A binder for this site on a 2'-5' RNA ligase family protein from Rothia faces a mixed surface of strands and loops, where aromatic rings lie among charged side chains and exposed backbone. Covering nonpolar groups releases water, but covering polar ones can cost hydrogen bonds. No binding was measured, and every structure and effect described here is predicted.

Target sequence: MQRGRSEPREAGPDRSPTLGSGRCYLSVVLEVPEEVRRLVAAGGREPADGGVPAHITVFITERTSESDPGDQALLERVRAACAGVGPGPVRLRGAATFRPVSDVVYVRVAEGAERLRRLHRGCAAVLPDASPFDYHPHLTVAQGLEGAELDRVAAELADVEAVFDAVSLGVFTGDLSGWRRIGEIALRA

Starting binder, a 64-residue miniprotein: SRREELEERLEELMEEFREFSEEFRELEEENPGVSEIVVEIYYEEHFQQLYSLMKELGYIEDED

Backbone model:
């Protein structure tokens, strides 16, 4: 029976998505308040059951079975990594796209980005980090859009602004069945 | 040139995304709840790679 599944394994680059049975992930996020959550809903991407509430990703990584210390140990590792970075404002500036090359609409972080980058670096120092790319914080409000729909959503949100305080981070774990919260970390200077 | 290398990488990223979309459709048929994991994993990496490329090519500027 295992021979009956499709055979994509030999064809593509080895950087194929890490989606597969048994793989598990950790996500550290800044959840956004209700007024900002409405921007995500306006873009059409309010999460379903089993998603992460509207958020700005701080760090995400795969959990491997050989080195996985468990939910509580990972939570405490992240808590220690965030120590010394206090709460502070986040200002969002209107939507942008990557026209014409992507199907994403995101809202820019105009203030607070350096705090988020410090938190990201802290996580990267204590968790597996395979990413070769610089970290740019953002709030995705839509993906999978094309053409006129992409343009319409971007135009609707082009002038939005919002300000809120970053006071805590949510920590989630996930696999193919969805995400669940394993803890919350208060930001303390 | 460096610019030509970055533009080739951008085209490769677009092709990788297209290939991912096909693989994702097959995976979703086997795992109906997979869309939430895809949104958080793939699109985050996609964003960071694309933002970095577009910034280096001069198509976008940092927010601050």
């Amino acid at each position: 029976m295992q021979r009956g599944r499709s055979e994509p394994r030999e064809a593509g680059p080895d950087r194929s998505p890490t989606l597969g049975s048994g793989r598990c992930y950790l996500s550290v996020v800044l959840e956004v308040p209700e007024e900002v959550r409405r921007l995500v809903a306006a873009g059409g991407r309010e999460p379903a059951d089993g998603g992460v509430p509207a958020h700005i990703t701080v760090f995400i990584t795969e959990r491997t079975s050989e080195s996985d210390p468990g939910d509580q140990a990972l939570l405490e590792r992240v808590r220690a990594a965030c120590a010394g970075v206090g709460p502070g404002p986040v200002r969002l500036r209107g939507a942008a796209t990557f026209r014409p090359v992507s199907d994403v609409v995101y809202v820019r972080v105009a203030e607070g980005a350096e705090r988020l980058r410090r938190l990201h670096r802290g996580c990267a120092a204590v968790l597996p980090d395979a990413s070769p790319f610089d970290y740019h914080p953002h709030l995705t409000v839509a993906q999978g859009l094309e053409g006129a729909e992409l343009d319409r959503v971007a135009a609707e949100l082009a002038d939005v602004e919002a300000v809120f305080d970053a006071v805590s981070l949510g920590v989630f774990t996930g696999d193919l069945s969805g995400w669940r919260r394993i803890g919350e970390i208060a930001l303390r200077a | 040139s460096r610019r030509e290398e970055l533009e080739e990488r951008l085209e490769e990223l677009m092709e990788e995304f297209r290939e991912f979309s096909e693989e994702f459709r097959e995976l979703e048929e086997e795992n109906p709840g997979v869309s939430e994991i895809v949104v958080e994993i793939y699109y985050e990496e996609h964003f960071q790679q694309l933002y970095s490329l577009m910034k280096e090519l001069g198509y976008i500027e940092d927010e601050d």

Each mutant is built on, and compared with, the best design so far, called the incumbent. All changes are in the binder, whose residues are named before the target residues they meet.

Problem. The first mutant carries I37F, E40R, Q48K and E63Q. On the second helix, Ile37 lies against the target's Leu19, Tyr25 and Trp179, while Glu40 hydrogen-bonds to His55 and Gln48 to the His136 backbone. Glu63, in the tail, pairs with Arg93 and Arg108. What happens?

Solution. The mutant is predicted to be deleterious. Phe37 loses the target's Leu19, Arg40 keeps His55 but leaves Trp179, Lys48 shifts to Phe133, and Gln63 cannot form salt bridges. Any of these losses could contribute.

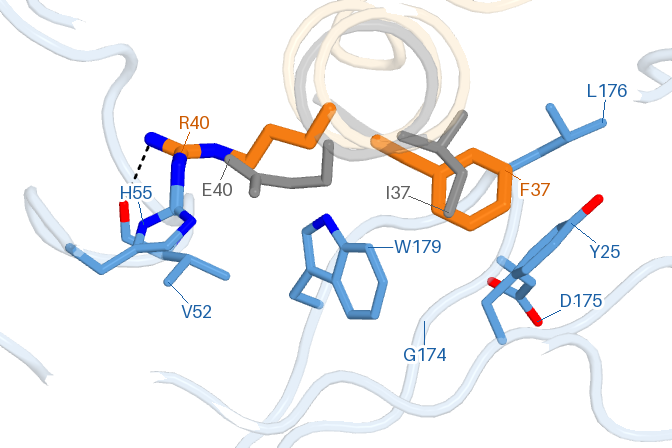
I37F and E40R near the target's Tyr25, His55 and Trp179, with old side chains gray, new ones orange and target residues blue. Only one of the repeated predictions is pictured each time, with dashes for its possible hydrogen bonds; only those that persist from model to model count as bonds in the text.

Problem. Phe20, on the first helix, touches the target's Pro17, Phe47 sits among Phe98, Tyr106 and His138, Lys55 grazes His136, and Glu63 has its salt bridges. How do F20Y, F47L, K55S and E63Q fare?

Solution. They are expected to reduce affinity greatly. Tyr20 leaves the target's Pro17, Leu47 loses Tyr106, Ser55 has no steady partner, and the Glu63 salt bridges vanish. Leucine may fill the aromatic cluster poorly, though its effect is not isolated.

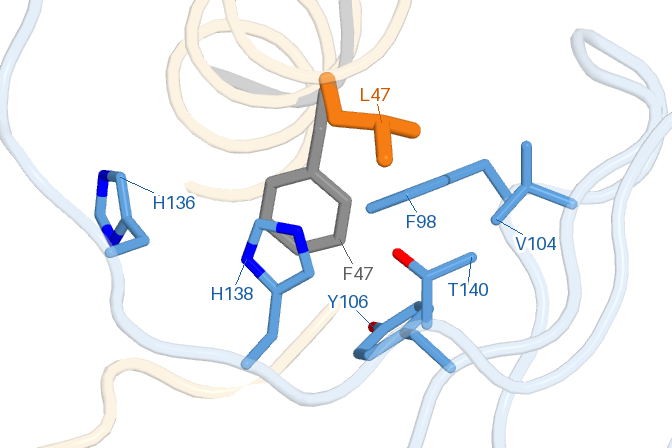
F47L among the target's Phe98, Tyr106 and His138.

Problem. Asn31, between the helices, skims the target's Leu176, Ile37 covers Tyr25 and Trp179, Gln48 bonds to His136, and Tyr51 meets Phe98 and His136. What follows from N31M, I37K, Q48K and Y51N?

Solution. The combination is predicted to be strongly deleterious. The binder cannot be placed reliably, so its new contacts are unknown. Plausibly, Lys37 and Asn51 are too polar for the rings they would cover.

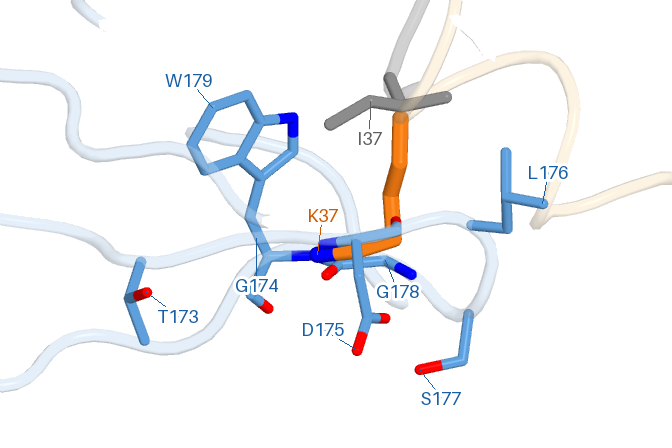
I37K, overlaid on the incumbent's pose, beside the target's Gly174, Asp175 and Trp179.

Problem. Consider I37P, I41V and Q49E. Ile37 and Ile41 both touch the target's Tyr25 and Trp179, Ile41 also reaches Ile60, and Gln49 rests on Phe133. What is the effect?

Solution. This mutant is expected to enhance affinity and becomes the incumbent. Pro37 fits against the target's Gly174, Asp175, Gly178 and Trp179, Val41 keeps Tyr25 and Ile60, and Glu49 keeps Phe133. Proline often suits a helix's first turn, and the smaller side chains may let the binder's Val38 make its new contact with Tyr25.

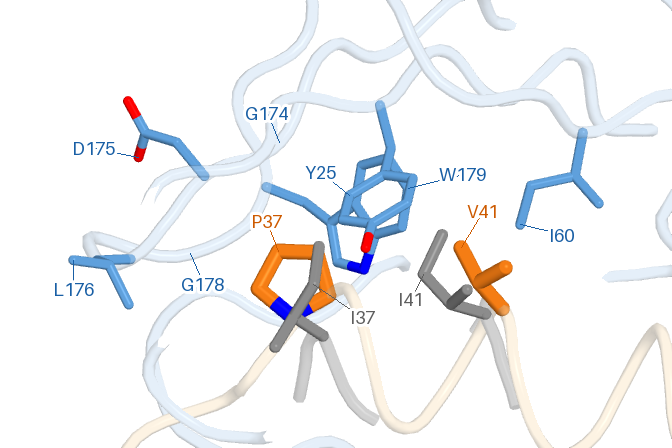
I37P and I41V beside the target's Tyr25, Ile60 and Trp179.

Problem. Phe17 lies on the target's Ser102 and Asp103, Val39 brushes Leu19 and Gln143, Tyr42 touches Pro17, and Glu63 pairs with Arg108. What do F17Y, V39A, Y42I and E63D do?

Solution. They are predicted to be neutral, so the incumbent stays. Tyr17 keeps the target's Ser102, Ala39 loses contact, Ile42 moves to Arg15, and Asp63 trades its salt bridge for a hydrogen bond to His136. Gains and losses may cancel.

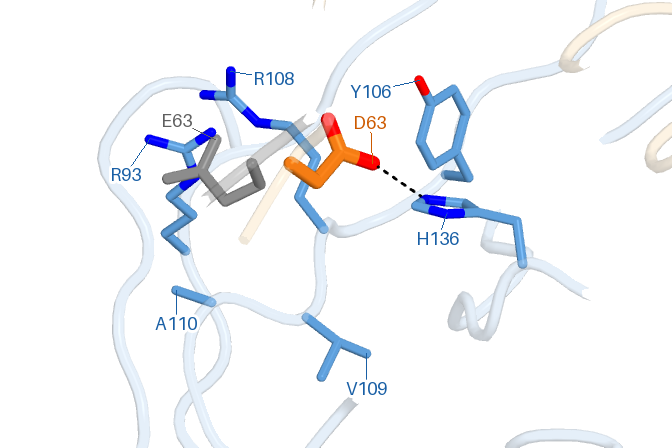
E63D near the target's Arg108 and His136.

Problem. Next come S21T, V38E and D64N. Ser21 grazes the target's Asp103, Val38 contacts Pro17, Leu19 and Tyr25, and Asp64 grazes Ala110. How does the mutant compare?

Solution. It is predicted to be beneficial, and all three changes carry forward. Glu38 keeps the valine's contacts and adds hydrogen bonds to the target's Ser21, Tyr25 and Thr18 backbone. Thr21 reaches Gly144, while Asn64 touches only lightly. Glutamate's short carbon chain and polar tip may suit this mixed patch, but the credit cannot be divided.

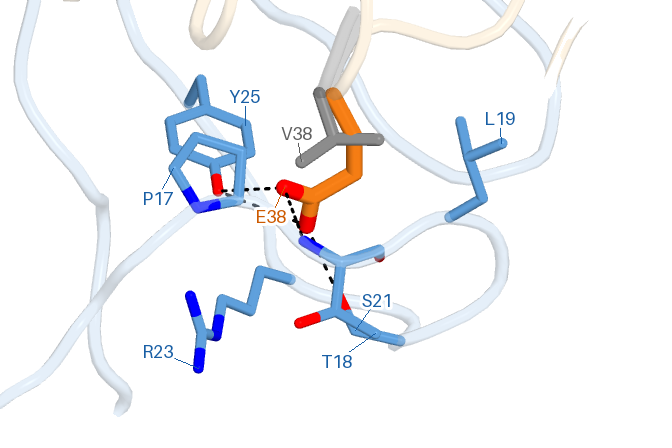
V38E beside the target's Thr18, Leu19, Ser21 and Tyr25.

Problem. Phe20 now rests on the target's Leu19, Glu45 on Pro17 and Leu50 on Phe98. What comes of F20L, E45L and L50M?

Solution. The predicted effect is neutral, and none is kept. Leu20 moves to the target's Ser16 and Pro17, Leu45 to Arg15 and Ser131, and Met50 spans Phe98, Val101 and Ser102. Wider contact brings no evident net gain.

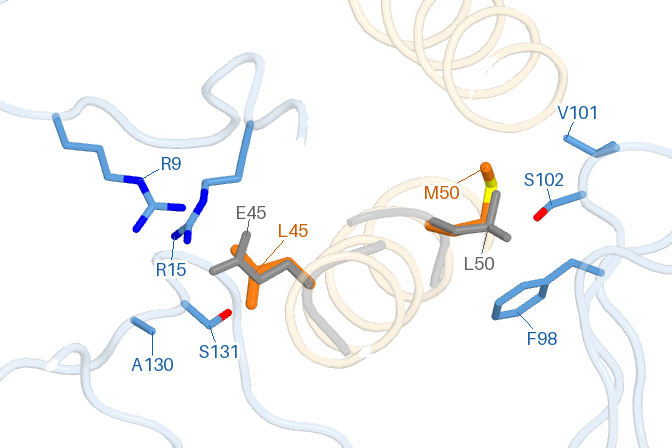
L50M and E45L near the target's Phe98, Val101, Arg15 and Ser131.

Problem. Glu44 touches the target's Thr57, Tyr51 meets Phe98 and His136, and Asn64 skims Val109, Ala113 and Arg117. Where do E44L, Y51I and N64F lead?

Solution. They are expected to reduce affinity. Leu44 adds the target's Ile60, Ile51 keeps both partners, and Phe64 only brushes Arg117. These contacts explain little, although isoleucine may cover rings less well than tyrosine does.

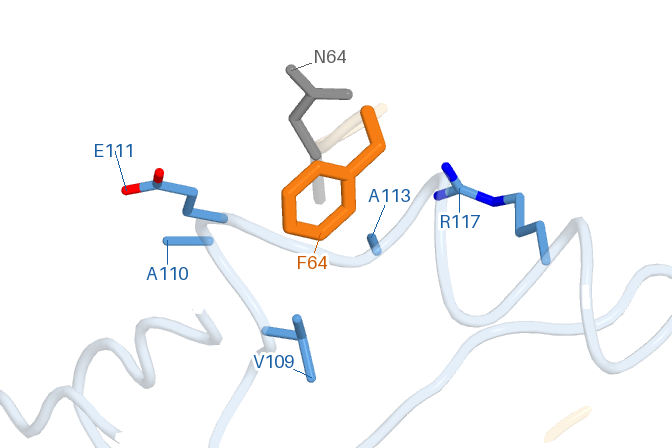
N64F near the target's Val109, Ala113 and Arg117.

Problem. Take E38K, E44Q and D62S. Glu38 bonds to the target's Thr18, Ser21 and Tyr25, Glu44 touches Thr57, and Asp62 grazes His136. What is the result?

Solution. This set is predicted to be deleterious. Lys38 still touches the target's Leu19 and Tyr25 but makes no hydrogen bonds, Gln44 bonds to Thr57, and Ser62 loses contact. A positive charge may be unwelcome near the target's Arg23.

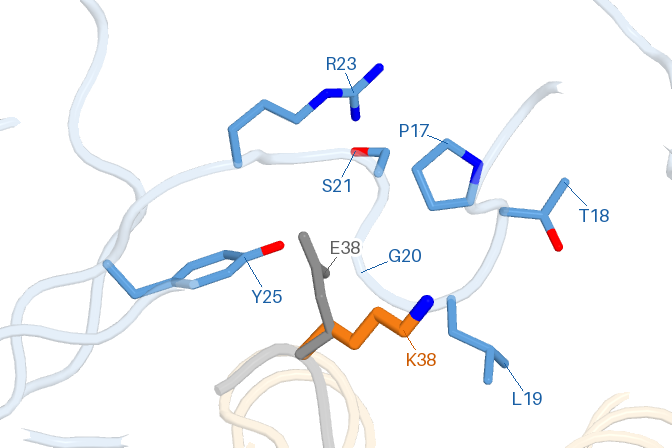
E38K beside the target's Leu19, Ser21, Arg23 and Tyr25.

Problem. Phe17 contacts the target's Asp103, Val104 and Gly144, Glu19 has no steady partner, Val39 brushes Leu19, and Leu50 touches Phe98. How do F17E, E19A, V39A and L50M fare?

Solution. The mutant is expected to enhance affinity and takes over as incumbent. Glu17 hydrogen-bonds to the target's Ser102 and the Asp103 backbone, despite that aspartate's like charge. Met50 adds Val101 and Ser102, and neither alanine makes steady contact. Since V39A and L50M appeared in neutral mutants, Glu17 is a plausible but unproven contributor.

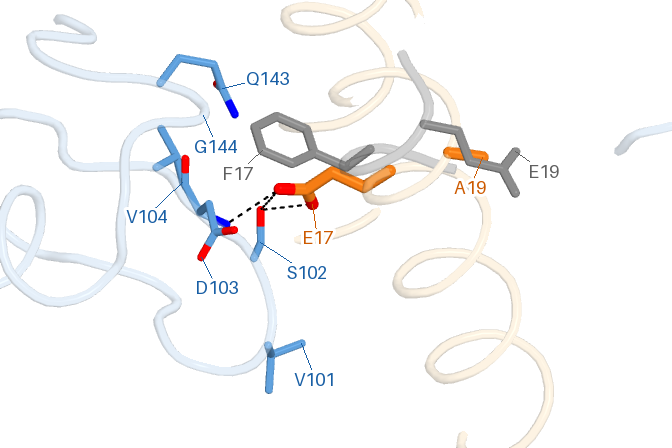
F17E and E19A, with the target's Ser102, Asp103 and Val104.

Problem. Met14 lies on the target's Val101 and Phe20 on Leu19, while Glu45 has no regular partner. What about M14A, F20L and E45L?

Solution. These changes are predicted to be neutral and are not retained. Ala14 hardly reaches the target's Val101, Leu20 moves to Pro17, and Leu45 finds Arg15. These positions appear tolerant.

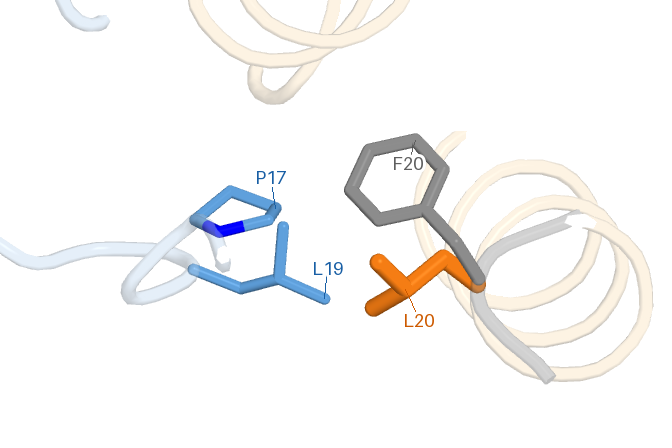
F20L beside the target's Pro17 and Leu19.

Problem. Tyr42 touches the target's Pro17, Glu45 is free, and Met54 covers Phe98 and Val101. What do Y42K, E45L and M54L bring?

Solution. Predicted affinity is essentially unchanged, although the binder shifts, and the incumbent stands. Lys42 loses contact, Leu45 meets the target's Ala130, and Leu54 keeps both partners, suggesting that either nonpolar side chain serves there.

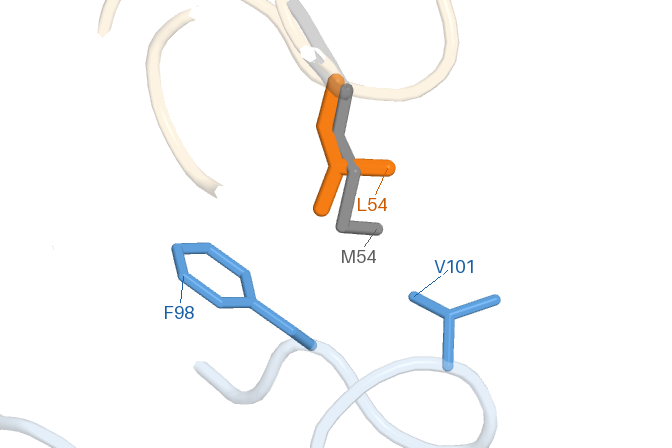
M54L against the target's Phe98 and Val101.

Problem. Val34 skims the target's Leu176, Val41 sits on Tyr25 and Ile60, and Tyr51 meets Phe98 and His136. How does a mutant with V34W, V41M and Y51M compare?

Solution. It is expected to reduce affinity. Trp34 finds no steady partner, Met41 adds the target's Thr61, and Met51 adds Tyr106. Hydrogen bonds from the binder's Ser35 and Glu63 disappear, so the new side chains may disturb the surrounding fit.

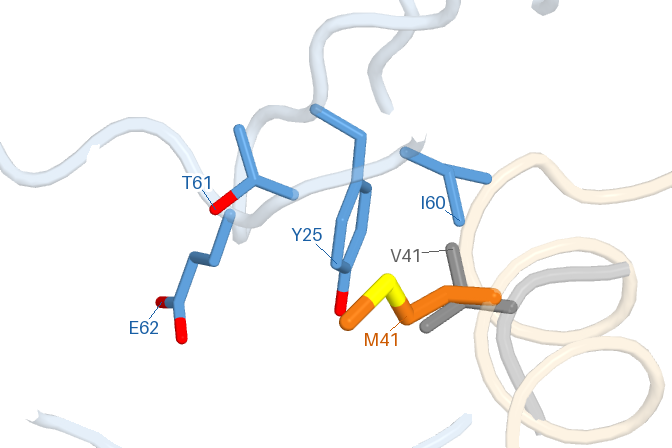
V41M near the target's Tyr25, Ile60 and Thr61.

Problem. Glu17 bonds to the target's Ser102 and Asp103, Phe20 touches Leu19, Pro37 lies against Trp179, and Glu38 now bonds to the backbone from Gly20 to Gly22. What follows from E17T, F20Y, P37N and E38D?

Solution. The mutant is predicted to be strongly deleterious. Thr17 loses its hydrogen bonds, Tyr20 only grazes the target's Leu19, and Asp38 retains just the bond to Gly20. Asn37 bonds to the Gly174 backbone but sets a polar amide against aromatic rings. Several penalties probably accumulate.

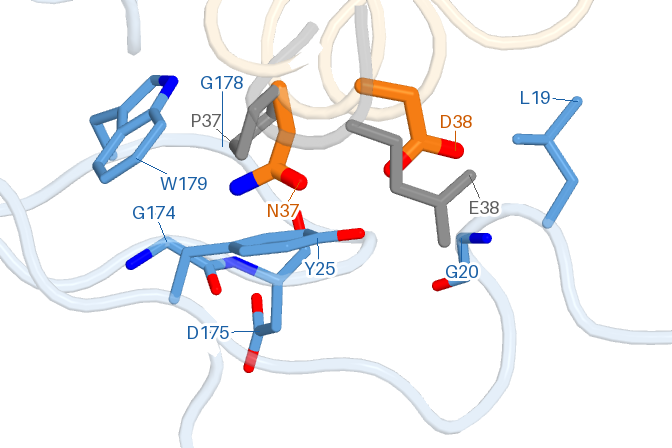
E38D and P37N near the target's Gly20, Tyr25, Gly174 and Trp179.

Problem. Now try E17A, E40K, Y42L and N64Q. Glu17 bonds to the target's Ser102 and Asp103, Glu40 to His55 and Trp179, and Asn64 to Val109 and Arg117, while Tyr42 touches Pro17. What happens?

Solution. A large reduction in affinity is expected. Ala17 and Gln64 lose their hydrogen bonds, Leu42 keeps the target's Pro17, and Lys40 bonds to His55 and Thr57. Together with the earlier Thr17 and Arg40, this hints that position 17 needs reach and position 40 disfavors positive charge.

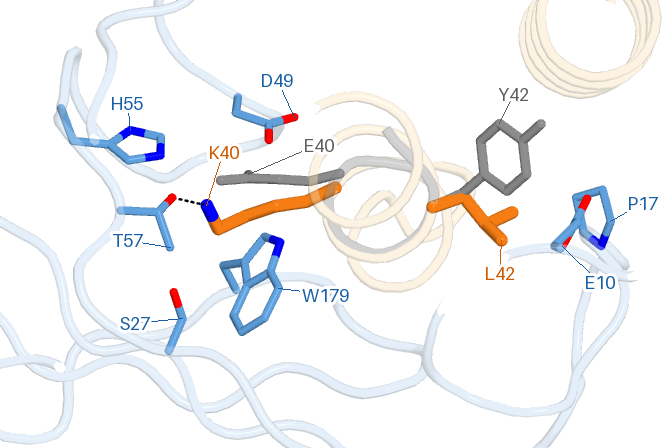
E40K and Y42L near the target's His55, Thr57, Trp179 and Pro17.

Problem. Glu23 touches the target's Leu19, Arg25 bonds to the Gly144 backbone, Glu38 to the Gly20 loop, and Glu40 to His55 and Trp179. What is the effect of E23Q, R25K, E38A and E40I?

Solution. The prediction is neutral, leaving the incumbent in place. Gln23 brushes the target's Leu19, Lys25 keeps its bond, Ala38 touches only Leu19, and Ile40 contacts Asp49 and Trp179. Neither Glu38 nor Glu40 therefore seems indispensable, perhaps because their hydrogen bonds largely replace ones to water.

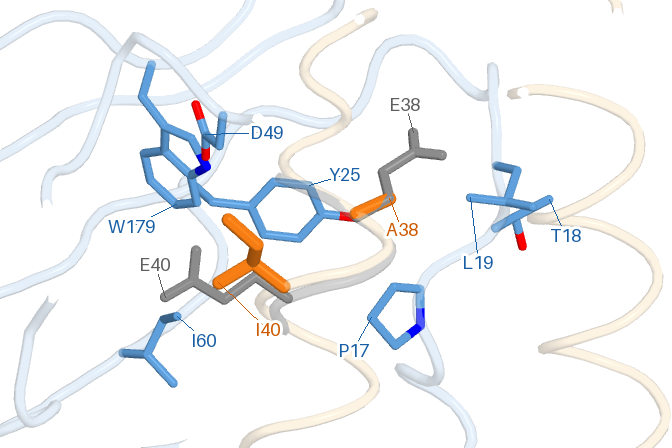
E38A and E40I near the target's Leu19, Asp49 and Trp179.

Problem. Ser35 bonds to the target's Gly20 backbone, Glu44 touches Thr57, and Glu63 bonds to Tyr106 and His136. How do S35W, E44N and E63Q fare?

Solution. They too are predicted to be neutral and are not adopted. Trp35 covers the target's Leu19, Gly20 and Leu176, Asn44 moves to Ile60, and Gln63 keeps only Arg108. Added nonpolar contact may offset the lost bonds.

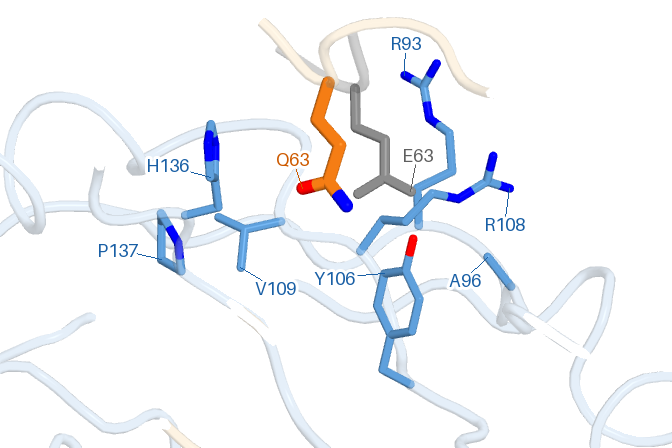
E63Q near the target's Tyr106, Arg108 and His136.

Problem. Glu23 and Phe24 both touch the target's Leu19, Tyr42 meets Pro17, and Glu49 rests on Phe133. What comes of E23A, F24L, Y42D and E49I?

Solution. This mutant is predicted to be deleterious. Ile49 keeps the target's Phe133, but the other three positions lose contact, and the binder's Phe20 and Leu27 also leave Leu19. Uncovering that leucine is a likely cost.

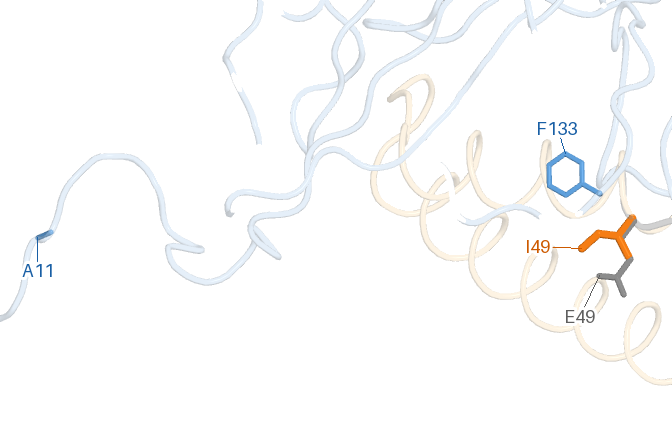
E49I beside the target's Phe133.

The best design overall is the incumbent carrying I37P, I41V, Q49E, S21T, V38E, D64N, F17E, E19A, V39A and L50M. It is expected to enhance affinity greatly over the starting binder, and its modelled interface is confident.

Final sequence: SRREELEERLEELMEEERAFTEEFRELEEENPGVSEPEAEVYYEEHFQEMYSLMKELGYIEDEN

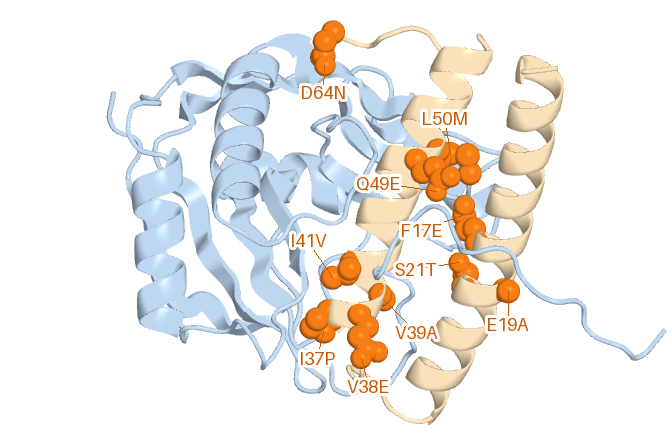
The final complex, with the target pale blue, the binder pale orange and side chains that differ from the start as orange spheres.

Because the changes came in groups, this target's preferences remain inferences. The predictions favor aromatic binder residues at 47 and 51 against the target's Phe98, Tyr106 and His136, flanked by methionine or leucine at 50 and 54. They favor compact nonpolar residues, Pro37 and Val41, against the target's Trp179, Tyr25 and Ile60, and a first helix that covers its Leu19, notably with Phe24.

Among the binder's polar residues, they favor Glu17 at the target's Ser102 loop, Gln48 at its His136 backbone and Asn64 near its Arg117. Glutamate suits binder positions 38 and 40, although alanine and isoleucine, respectively, are tolerated together. The predictions argue against positive charge at binder positions 37, 38, 40 and 48, short side chains at 17, tyrosine at 20, asparagine or phenylalanine at 37, and removing the rings at 47 and 51.